Fitting a nanobody to a bacterial antidote protein

One tyrosine stood out on the helical surface of this target, because the starting nanobody laid both a phenylalanine and a tyrosine of its own against it. The target was a bacterial addiction module antidote protein, or possibly one domain of it.

Target sequence: MGKISSYQEDLIESLKDPEEAAAYLNAAIEEGDRAVFLLALRNVAKARGGMTSIAEKTGLNRESLCRMLSKKGNPEIESVYALLHAVGLRLAVEPEAQRTQTV

Starting nanobody: DVQLVESGGGLVQPGGSLRLSCAASGDISRFYGNGWYRQAPGKQRELVATIFGKSYKNYADSVKGRFTISRDNAKNTVYLQMNSLRPEDTAVYYCNATRLGKDDGEEDYWGQGTLVTVSS

In silico complex, binder last:
Amino acid sequence: MGKISSYQEDLIESLKDPEEAAAYLNAAIEEGDRAVFLLALRNVAKARGGMTSIAEKTGLNRESLCRMLSKKGNPEIESVYALLHAVGLRLAVEPEAQRTQTV
Amino acid sequence: DVQLVESGGGLVQPGGSLRLSCAASGDISRFYGNGWYRQAPGKQRELVATIFGKSYKNYADSVKGRFTISRDNAKNTVYLQMNSLRPEDTAVYYCNATRLGKDDGEEDYWGQGTLVTVSS
């Protein structure tokens, strides 16, 4: 069947900590790749209640949540807000870090 | 296909440093996770460090503060900087990479390993 990595199991356990989940999602956002961000959301959802519980909190059935968080998903921004809230997080905007530059 | 090539292993004295590299080639799109594992003689393979994206990193307790994982996306290379090496760090070190498969499944790839020996 498919490969199972000890990385995945260790990751899911780490993401139960909200500080770790936030850092992980922010790292995914820095990549600038929608599919990577949706993967990260899916992993946080698994760690912080499971897909069924999170789907219930957001008013979606489990299959709809899974499709929304697939690599082809394109959730509405309101759905992203609801999902983050359901996993105990919120969206915040920060200035980009300035690059170190010598002029 | 996908190939991972490790390098940088060798013999070093206790307290010394080594930098391992893991270069990925082939169809390398959608890799998002990398790790370093090690296997000492007579022991099971153990996790050393992981990186997701550029900034989310984790380390085994035995190497925290001494080892640093990093990724250079322009070179498709992951590094493990190993400082303050101890005889207990002697092992074959393996690079791992994880990507999204065709059906949202995850695929793991492994290198052949590079030997690190820490001895007087």
């Amino acid at each position: 069947m498919g490969k199972i990595s000890s990385y995945q199991e260790d990751l899911i356990e780490s993401l139960k900590d909200p500080e770790e989940a936030a850092a992980y999602l922010n790292a995914a956002i820095e990549e600038g790749d929608r599919a990577v961000f949706l993967l990260a959301l899916r992993n946080v959802a698994k760690a912080r209640g499971g897909m069924t519980s999170i789907a219930e909190k957001t008013g979606l059935n489990r299959e709809s949540l899974c499709r929304m968080l697939s690599k082809k998903g394109n959730p509405e921004i309101e759905s992203v807000y609801a999902l983050l809230h359901a996993v105990g997080l919120r969206l915040a905007v920060e200035p980009e870090a300035q690059r170190t530059q010598t002029v | 296909d996908v190939q991972l090539v490790e390098s940088g292993g060798g013999l070093v004295q206790p307290g010394g440093s080594l930098r391992l590299s893991c270069a990925a080639s082939g169809d390398i799109s959608r890799f998002y996770g990398n790790g370093w594992y090690r296997q000492a003689p007579g022991k099971q393979r153990e996790l050393v460090a992981t990186i997701f994206g550029k900034s989310y990193k984790n380390y085994a307790d035995s190497v925290k503060g001494r080892f640093t994982i990093s990724r250079d996306n322009a070179k498709n290379t992951v590094y493990l900087q190993m400082n303050s090496l101890r005889p207990e760090d002697t092992a074959v070190y393996y690079c791992n990479a994880t990507r999204l498969g065709k059906d949202d499944g995850e695929e793991d790839y492994w290198g052949q390993g590079t030997l690190v020996t820490v001895s007087s």

All structures and outcomes were computed, with effects on binding predicted from modelled interfaces and never measured. Numbering runs sequentially along each chain, without an antibody scheme.

That tyrosine was the target's Tyr24, and the nanobody met it with Phe52 and Tyr56 of its CDR2 loop. CDR1 touched the target's Val36 and Leu39, CDR3 reached its Ser70 and Lys71, and the framework lay against its Tyr7 and Asp10. Each variant made swaps in the best nanobody design so far, and these were carried forward only where stated.

Variant 1. Serine in place of Arg30, serine in place of Tyr56 and aspartate in place of Lys102 were together predicted to be severely damaging. No reliable bound arrangement emerged. Tyr56 had hydrogen-bonded to the target's Glu20 and rested against Ala23 and Tyr24, whereas the other two residues had contributed little contact. Losing the ring was the likeliest cause, though it was not tested alone.

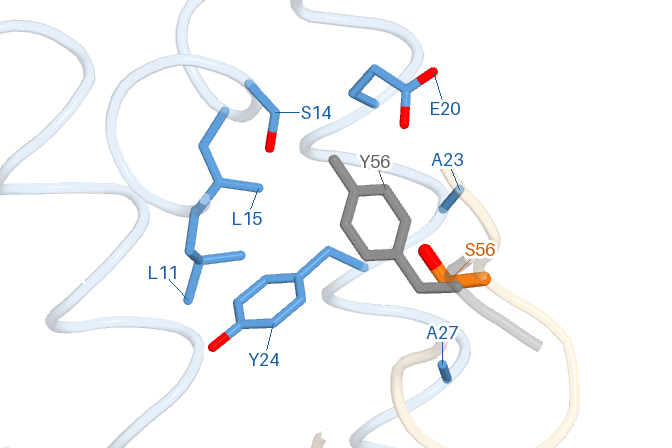
Serine in place of Tyr56 near the target's Glu20, Ala23 and Tyr24, with the old side chain gray, the new one orange and target residues blue. These views use one predicted model apiece and draw its polar contacts as dashes; the description keeps to bonds found in a majority of the models.

Variant 2. With tyrosine in place of Gly53 and asparagine in place of Asp108, the prediction was that the pair would be tolerated. Glycine had only grazed the target's Glu31, while the new ring lay against Ala28, Glu31 and Val36. Position 108 stayed clear. The nanobody's Asp104 gained a salt bridge to the target's Arg42, but its Ser55 lost a hydrogen bond to Glu30, so gains and losses may have cancelled.

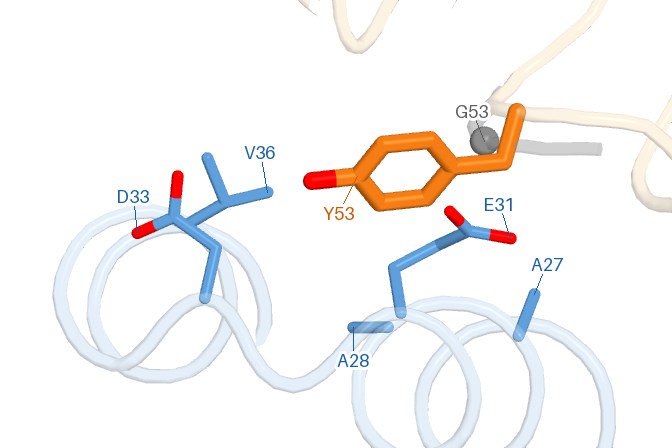
Tyrosine in place of Gly53, with the target's Ala28, Glu31 and Val36.

Variant 3. Leucine in place of Lys102 was predicted to be tolerated. This CDR3 lysine had merely brushed the target's Lys71, and leucine made no lasting contact, which suggested that the positive charge mattered little here.

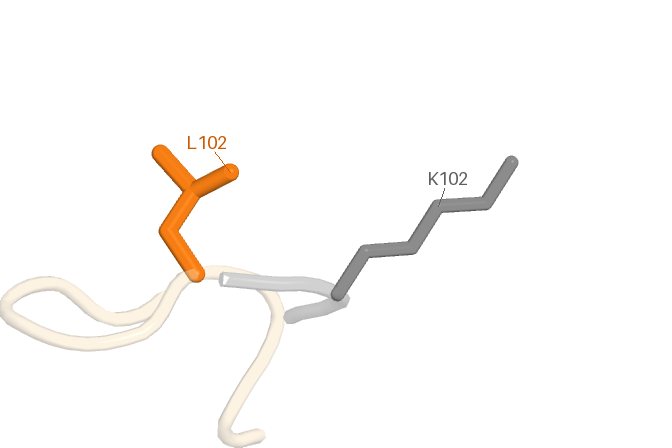
Leucine in place of Lys102, with the old binder laid onto the new pose and no target residue close enough to draw.

Variant 4. Histidine in place of Tyr32, joined by proline in place of Lys57, was predicted to be advantageous. The smaller ring kept tyrosine's contacts with the target's Val36 and Leu39, and position 57 remained off the interface. Elsewhere, the nanobody's Leu100 reached the target's Val36 and its Trp110 reached Ile4. Proline may have stiffened CDR2, or histidine may have let neighbours settle closer. With both swaps, this became the best design so far.

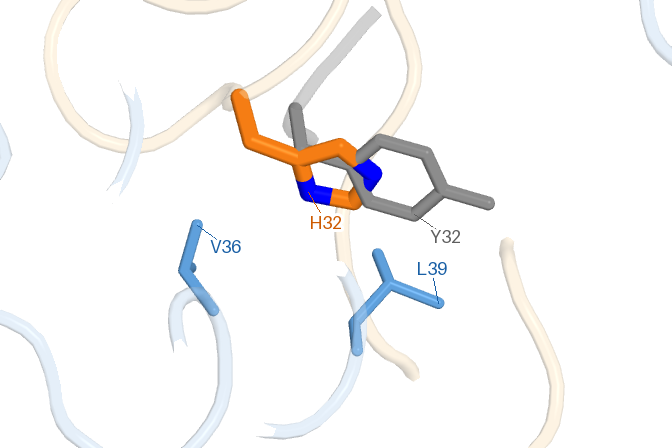
Histidine in place of Tyr32, with the target's Val36 and Leu39.

Variant 5. Serine in place of Gly105 left predicted binding about the same, a tolerated swap. Neither residue engaged the target from this part of CDR3. The nanobody's Leu100 slipped off the target's Val36 at no evident cost.

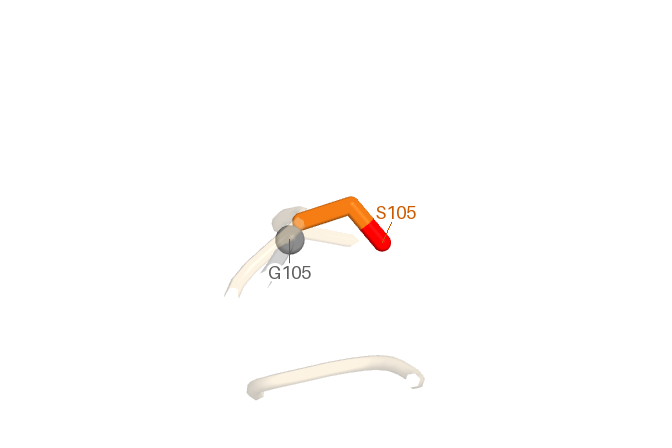
Serine in place of Gly105, with no target residue near enough to draw.

Variant 6. Leucine in place of Phe52 and glutamate in place of Asp104 made a pair predicted to be very damaging. The complex had no dependable pose. Phe52 had covered a largely nonpolar patch formed by the target's Tyr24, Ala27, Ala28 and Val36, while Asp104 had touched Ser70 and bonded to the Lys71 backbone. Both swaps conserved the general chemistry, so shape or reach probably mattered at one position or both.

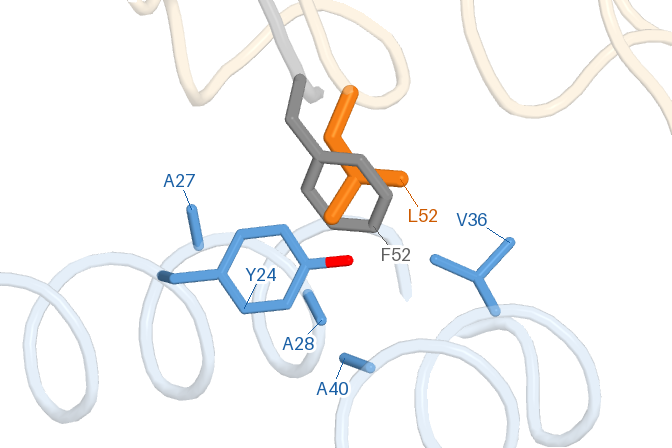
Leucine in place of Phe52, with the target's Tyr24, Ala27, Ala28 and Val36.

Variant 7. Serine in place of Thr50, asparagine in place of Ser55 and glutamine in place of Asp103 were predicted to be damaging as a set. Position 50 still met the target's Tyr7, and position 103 still skimmed Lys71. Asn55, however, gave up serine's hydrogen bond to the target's Glu30 and only grazed it and Ala27. The nanobody's Trp110 also left Ile4. A short hydroxyl may suit that carboxylate better than a longer amide.

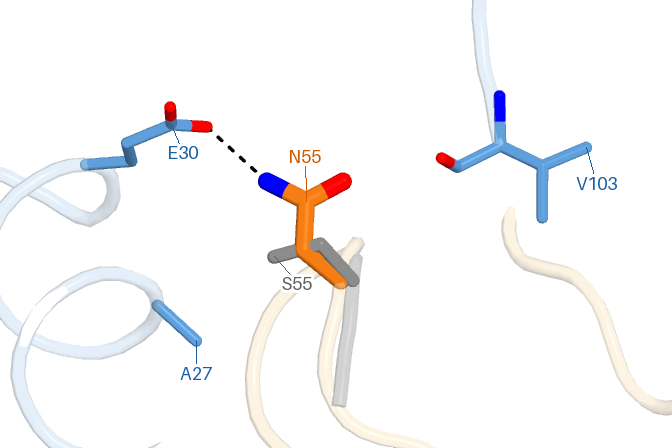
Asparagine in place of Ser55, with the target's Ala27 and Glu30.

Variant 8. Valine in place of Gly53, glycine in place of Ser55 and arginine in place of Tyr56 gave a prediction of damage. The nanobody bound in a different pose, with all three positions making backbone hydrogen bonds to the target's Glu20. Val53 touched Ala23, and Arg56 met Ser14 and formed a salt bridge with Asp17. These gains apparently did not repay the lost contacts with the target's Tyr24 and Glu30.

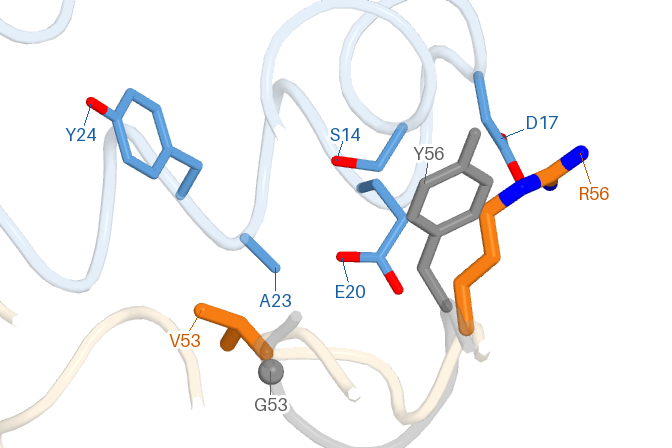
Arginine in place of Tyr56 and valine in place of Gly53 near the target's Asp17, Glu20 and Ala23, with the old binder laid onto the new pose.

Variant 9. Phenylalanine in place of Ser29, tryptophan in place of Phe52 and glutamate in place of Asp103 were predicted to be heavily damaging. Again the pose changed. Trp52 kept the target's Tyr24 and Ala27 but left Ala28 and Val36, touching Ala23 and hydrogen-bonding to Glu20 instead. Position 29 lost its faint contact with the target's Glu31, and position 103 stayed marginal. The larger ring may not have fitted the original seat.

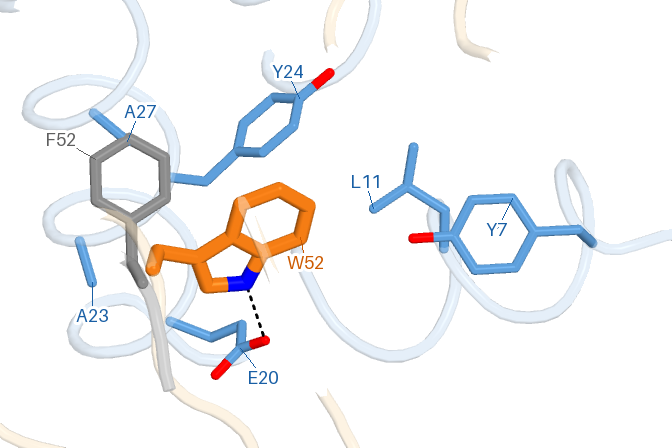
Tryptophan in place of Phe52 near the target's Glu20, Ala23, Tyr24 and Ala27, with the old binder laid onto the new pose.

Variant 10. For methionine in place of Asn34, isoleucine in place of Asn58 and serine in place of Lys102, the predicted effect was advantageous. Asn58 had hardly reached the target's Ser14 and Glu20, whereas isoleucine settled against Tyr7. Position 34 stayed out of contact and position 102 remained peripheral. The new nonpolar contact was a plausible contributor, even though the nanobody lost its Arg71 salt bridge to the target's Glu31 and its Trp110 contact with Ile4. All three swaps entered the best design so far.

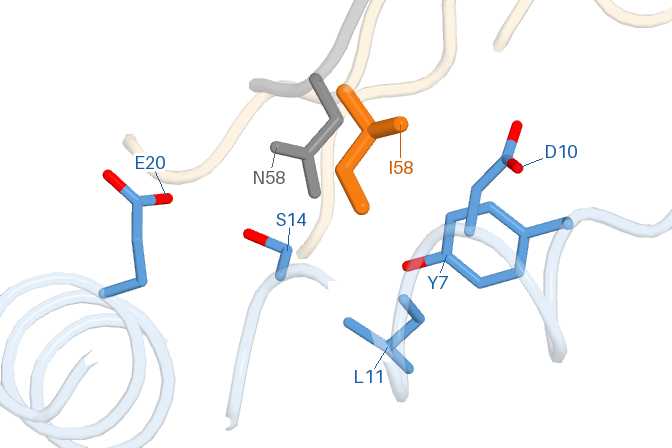
Isoleucine in place of Asn58, with the target's Tyr7, Asp10 and Leu11.

Variant 11. Arginine in place of Leu100 was predicted to be damaging. Leucine had rested on the target's Ala35 and Val36. Arginine stretched along Leu39, Ser70 and Lys71 and hydrogen-bonded to the target's backbone at Ala35 and Leu69, but it also brought a positive charge close to the target's Arg42. Repulsion and the loss of a nonpolar fit probably outweighed the added bonds.

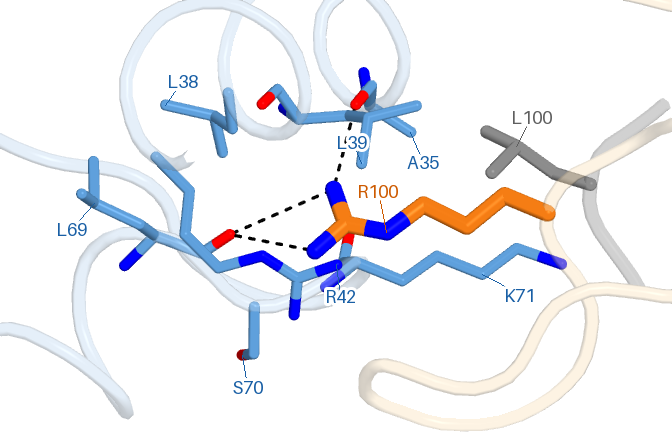
Arginine in place of Leu100, with the target's Ala35, Leu39, Arg42 and Lys71.

Variant 12. Glycine in place of Lys54 with arginine in place of Tyr56 was predicted to do severe damage. No trustworthy complex was obtained. Lys54 had only skirted the target's Glu31, but Tyr56 had been hydrogen-bonding to Ser14 and Glu20 while covering Ala23 and Tyr24. A flexible, charged side chain was probably a poor substitute for that ring, and the glycine may have loosened the loop.

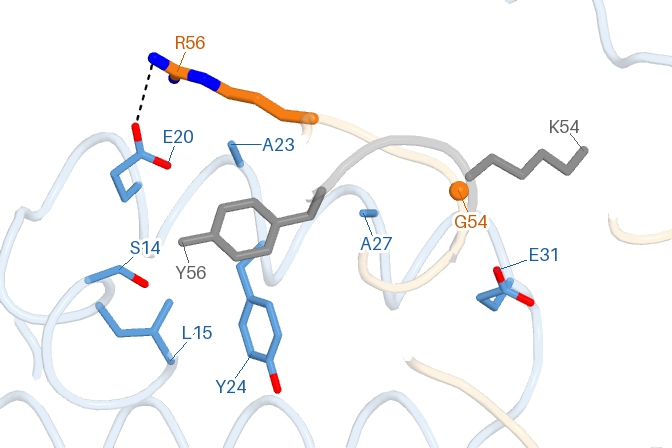
Arginine in place of Tyr56 and glycine in place of Lys54, with the target's Glu20, Tyr24 and Glu31.

Variant 13. Asparagine in place of Gly53, on its own, was predicted to be strongly damaging. Where glycine had scarcely met the target's Glu31, asparagine lay against it and bonded to the Ala27 backbone. These contacts did not explain the result, and neither did bulk alone, since tyrosine had been accommodated here earlier.

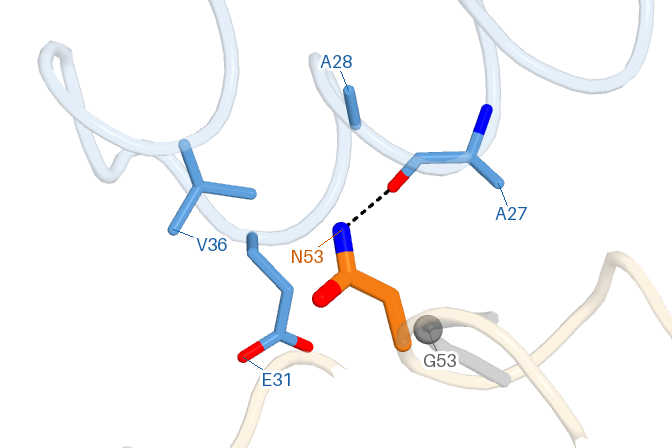
Asparagine in place of Gly53, with the target's Ala27 and Glu31.

Variant 14. Methionine in place of Phe52, phenylalanine in place of Tyr56 and tyrosine in place of Asp104 were jointly predicted to be very damaging. Met52 held the target's Tyr24, Ala27 and Ala28 but missed Val36. Phe56 kept the ring contacts and added Leu11, yet lacked the hydroxyl to bond with Ser14 and Glu20. Tyr104 traded the bond to the target's Lys71 for contacts with Arg42 and Cys66, and the nanobody's Leu100 gained Leu39. Extra packing seemingly could not replace what was lost.

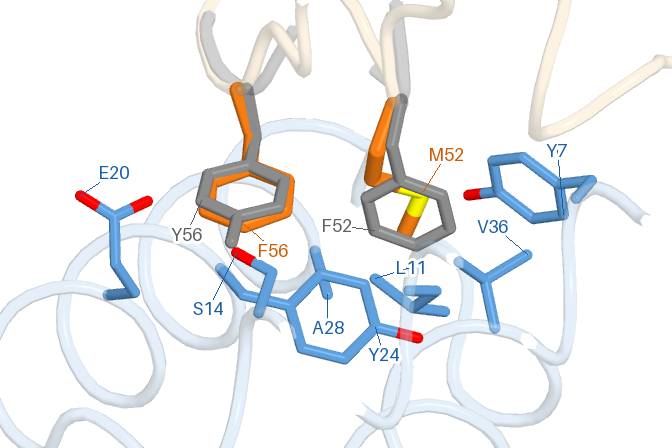
Phenylalanine in place of Tyr56 and methionine in place of Phe52, with the target's Glu20, Tyr24, Ala28 and Val36.

Variant 15. Tryptophan in place of Phe52 plus glutamate in place of Asp104 drew a prediction of heavy damage. In an altered pose, Trp52 bonded to the target's Glu20 and lay on Leu11, Ala23 and Tyr24, abandoning Ala27, Ala28 and Val36. Glu104 lost its hold on the target's Ser70 and Lys71. The resemblance to variant 9 suggested that tryptophan was redirecting the nanobody.

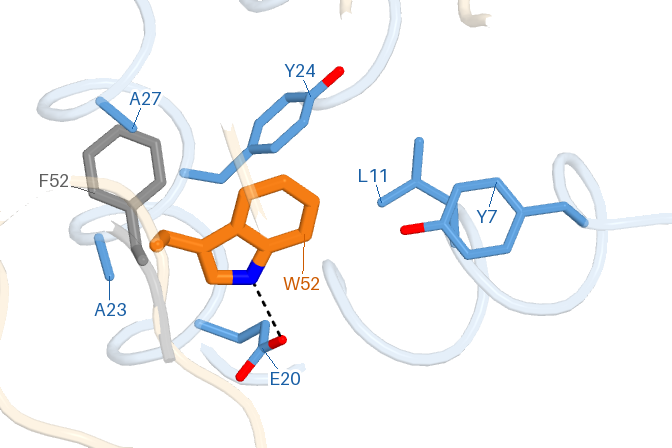
Tryptophan in place of Phe52 near the target's Leu11, Glu20, Ala23 and Tyr24, with the old binder laid onto the new pose.

Variant 16. Valine in place of Gly33 was predicted to be advantageous. Glycine had offered the target nothing from this CDR1 position, while valine pressed against its Tyr7, which the nanobody's Ile58 now left. A small branched side chain probably filled empty space beside the aromatic ring. This single swap was kept in the best design so far.

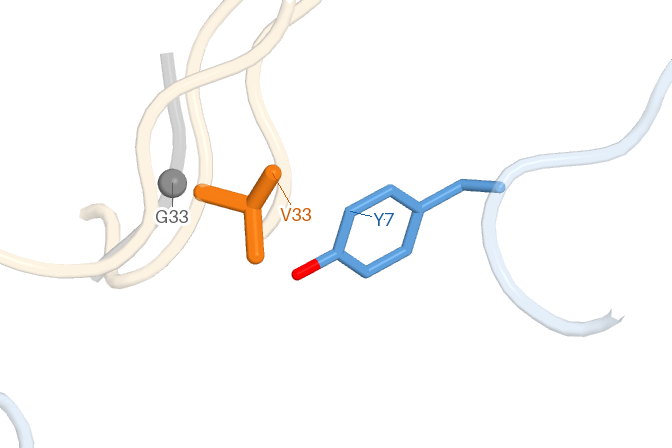
Valine in place of Gly33, with the target's Tyr7.

Variant 17. Phenylalanine in place of Leu100 was tolerated, according to the prediction. The ring kept the target's Ala35 and Val36 and extended to Leu39 and Lys71. The nanobody's Asp104 let go of the target's Ser70 and Lys71, while its Asp103 picked up a backbone bond to Lys71. A larger nonpolar group seemed to fit, without net gain.

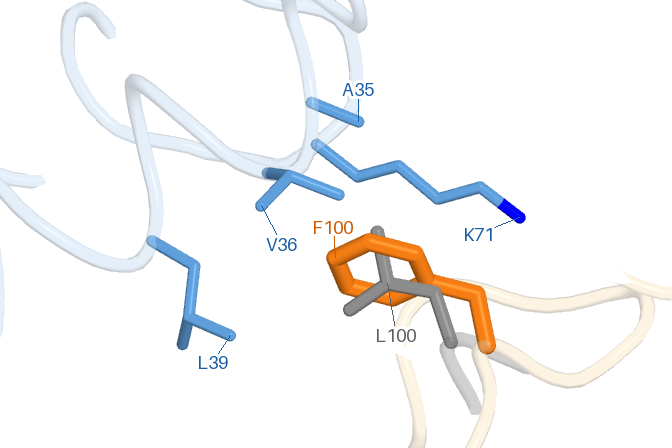
Phenylalanine in place of Leu100, with the target's Ala35, Val36, Leu39 and Lys71.

Variant 18. Asparagine in place of His32, glycine in place of Ser55 and tyrosine in place of Arg99 were predicted to be severely damaging in combination. The pose shifted. Asn32 left the target's Leu39 and only grazed Val36, Gly55 lost the bond to Glu30, and position 99 stayed out of contact. The nanobody's Asp104 came away, its Leu100 moved from Ala35 to Leu39, and its Ile58 regained Tyr7. Removing a ring and a hydroxyl together may have unseated the loops.

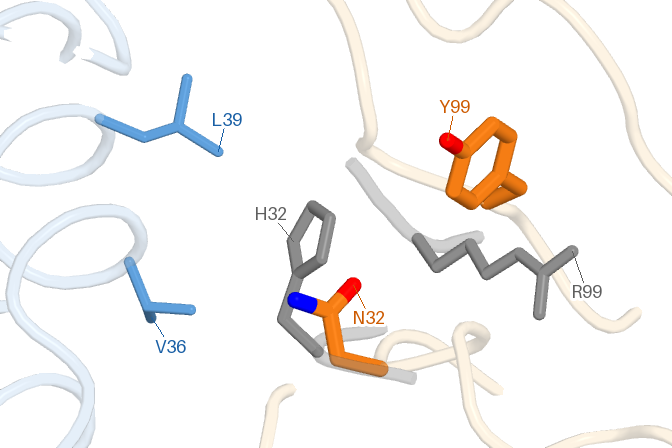
Asparagine in place of His32 and tyrosine in place of Arg99, with the target's Val36 and Leu39.

Variant 19. Tyrosine in place of Phe52 and aspartate in place of Ile58 were predicted to be highly damaging. No convincing pose remained to inspect. The added hydroxyl may have been unwelcome on the nonpolar patch around the target's Ala28 and Val36. Ile58 had been resting on the target's Asp10 and Leu11, where an aspartate would risk charge repulsion.

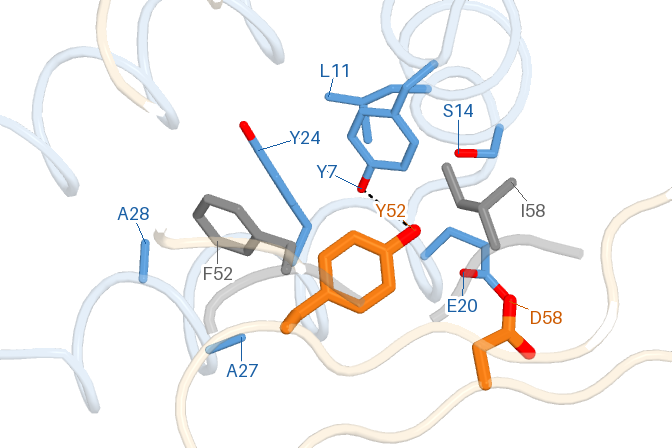
Tyrosine in place of Phe52 and aspartate in place of Ile58, with the target's Leu11, Tyr24 and Ala28.

The best design overall was variant 16, predicted to bind far better than the start and modelled with a confident interface. It carried His32, Val33, Met34, Pro57, Ile58 and Ser102.

Final nanobody: DVQLVESGGGLVQPGGSLRLSCAASGDISRFHVMGWYRQAPGKQRELVATIFGKSYPIYADSVKGRFTISRDNAKNTVYLQMNSLRPEDTAVYYCNATRLGSDDGEEDYWGQGTLVTVSS

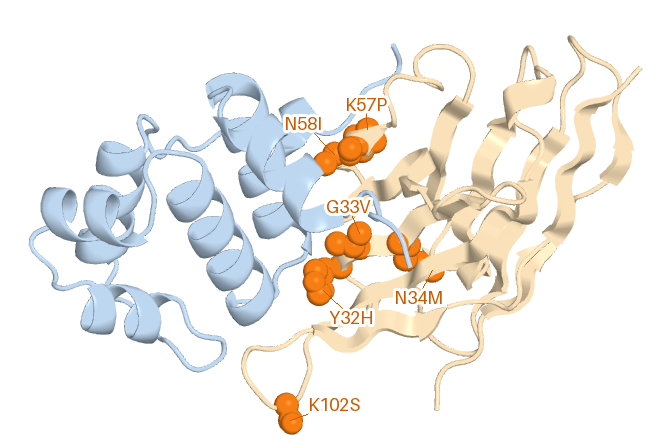
The whole final complex, with the target pale blue, the binder pale orange and side chains that differ from the start as orange spheres.

What did this target want? The predictions favored a nanobody with Phe52 on the target's Tyr24, Ala27, Ala28 and Val36, and with Tyr56 offering both a ring to Tyr24 and a hydroxyl to Glu20. Every variant that replaced either fared worse, although always with other swaps present. They also favored a small branched residue at nanobody position 33 against the target's Tyr7, alongside Leu47 and Thr50, and this was the only gain traced to a single swap.

Around that core, the favored design had a ring at position 32 for the target's Val36 and Leu39, a nonpolar residue at 58 for Leu11, and leucine at 100 for Ala35 and Val36, where phenylalanine also served. At the edges, the nanobody's Lys54 paired with the target's Glu31, its Ser55 bonded to Glu30, and its Gly101 and Asp104 held Lys71. Nanobody positions 102 and 105 had some freedom. The predictions argued against arginine at 100, asparagine at 53 and, less directly, an acid at 58 or any departure from the aromatic pair at 52 and 56.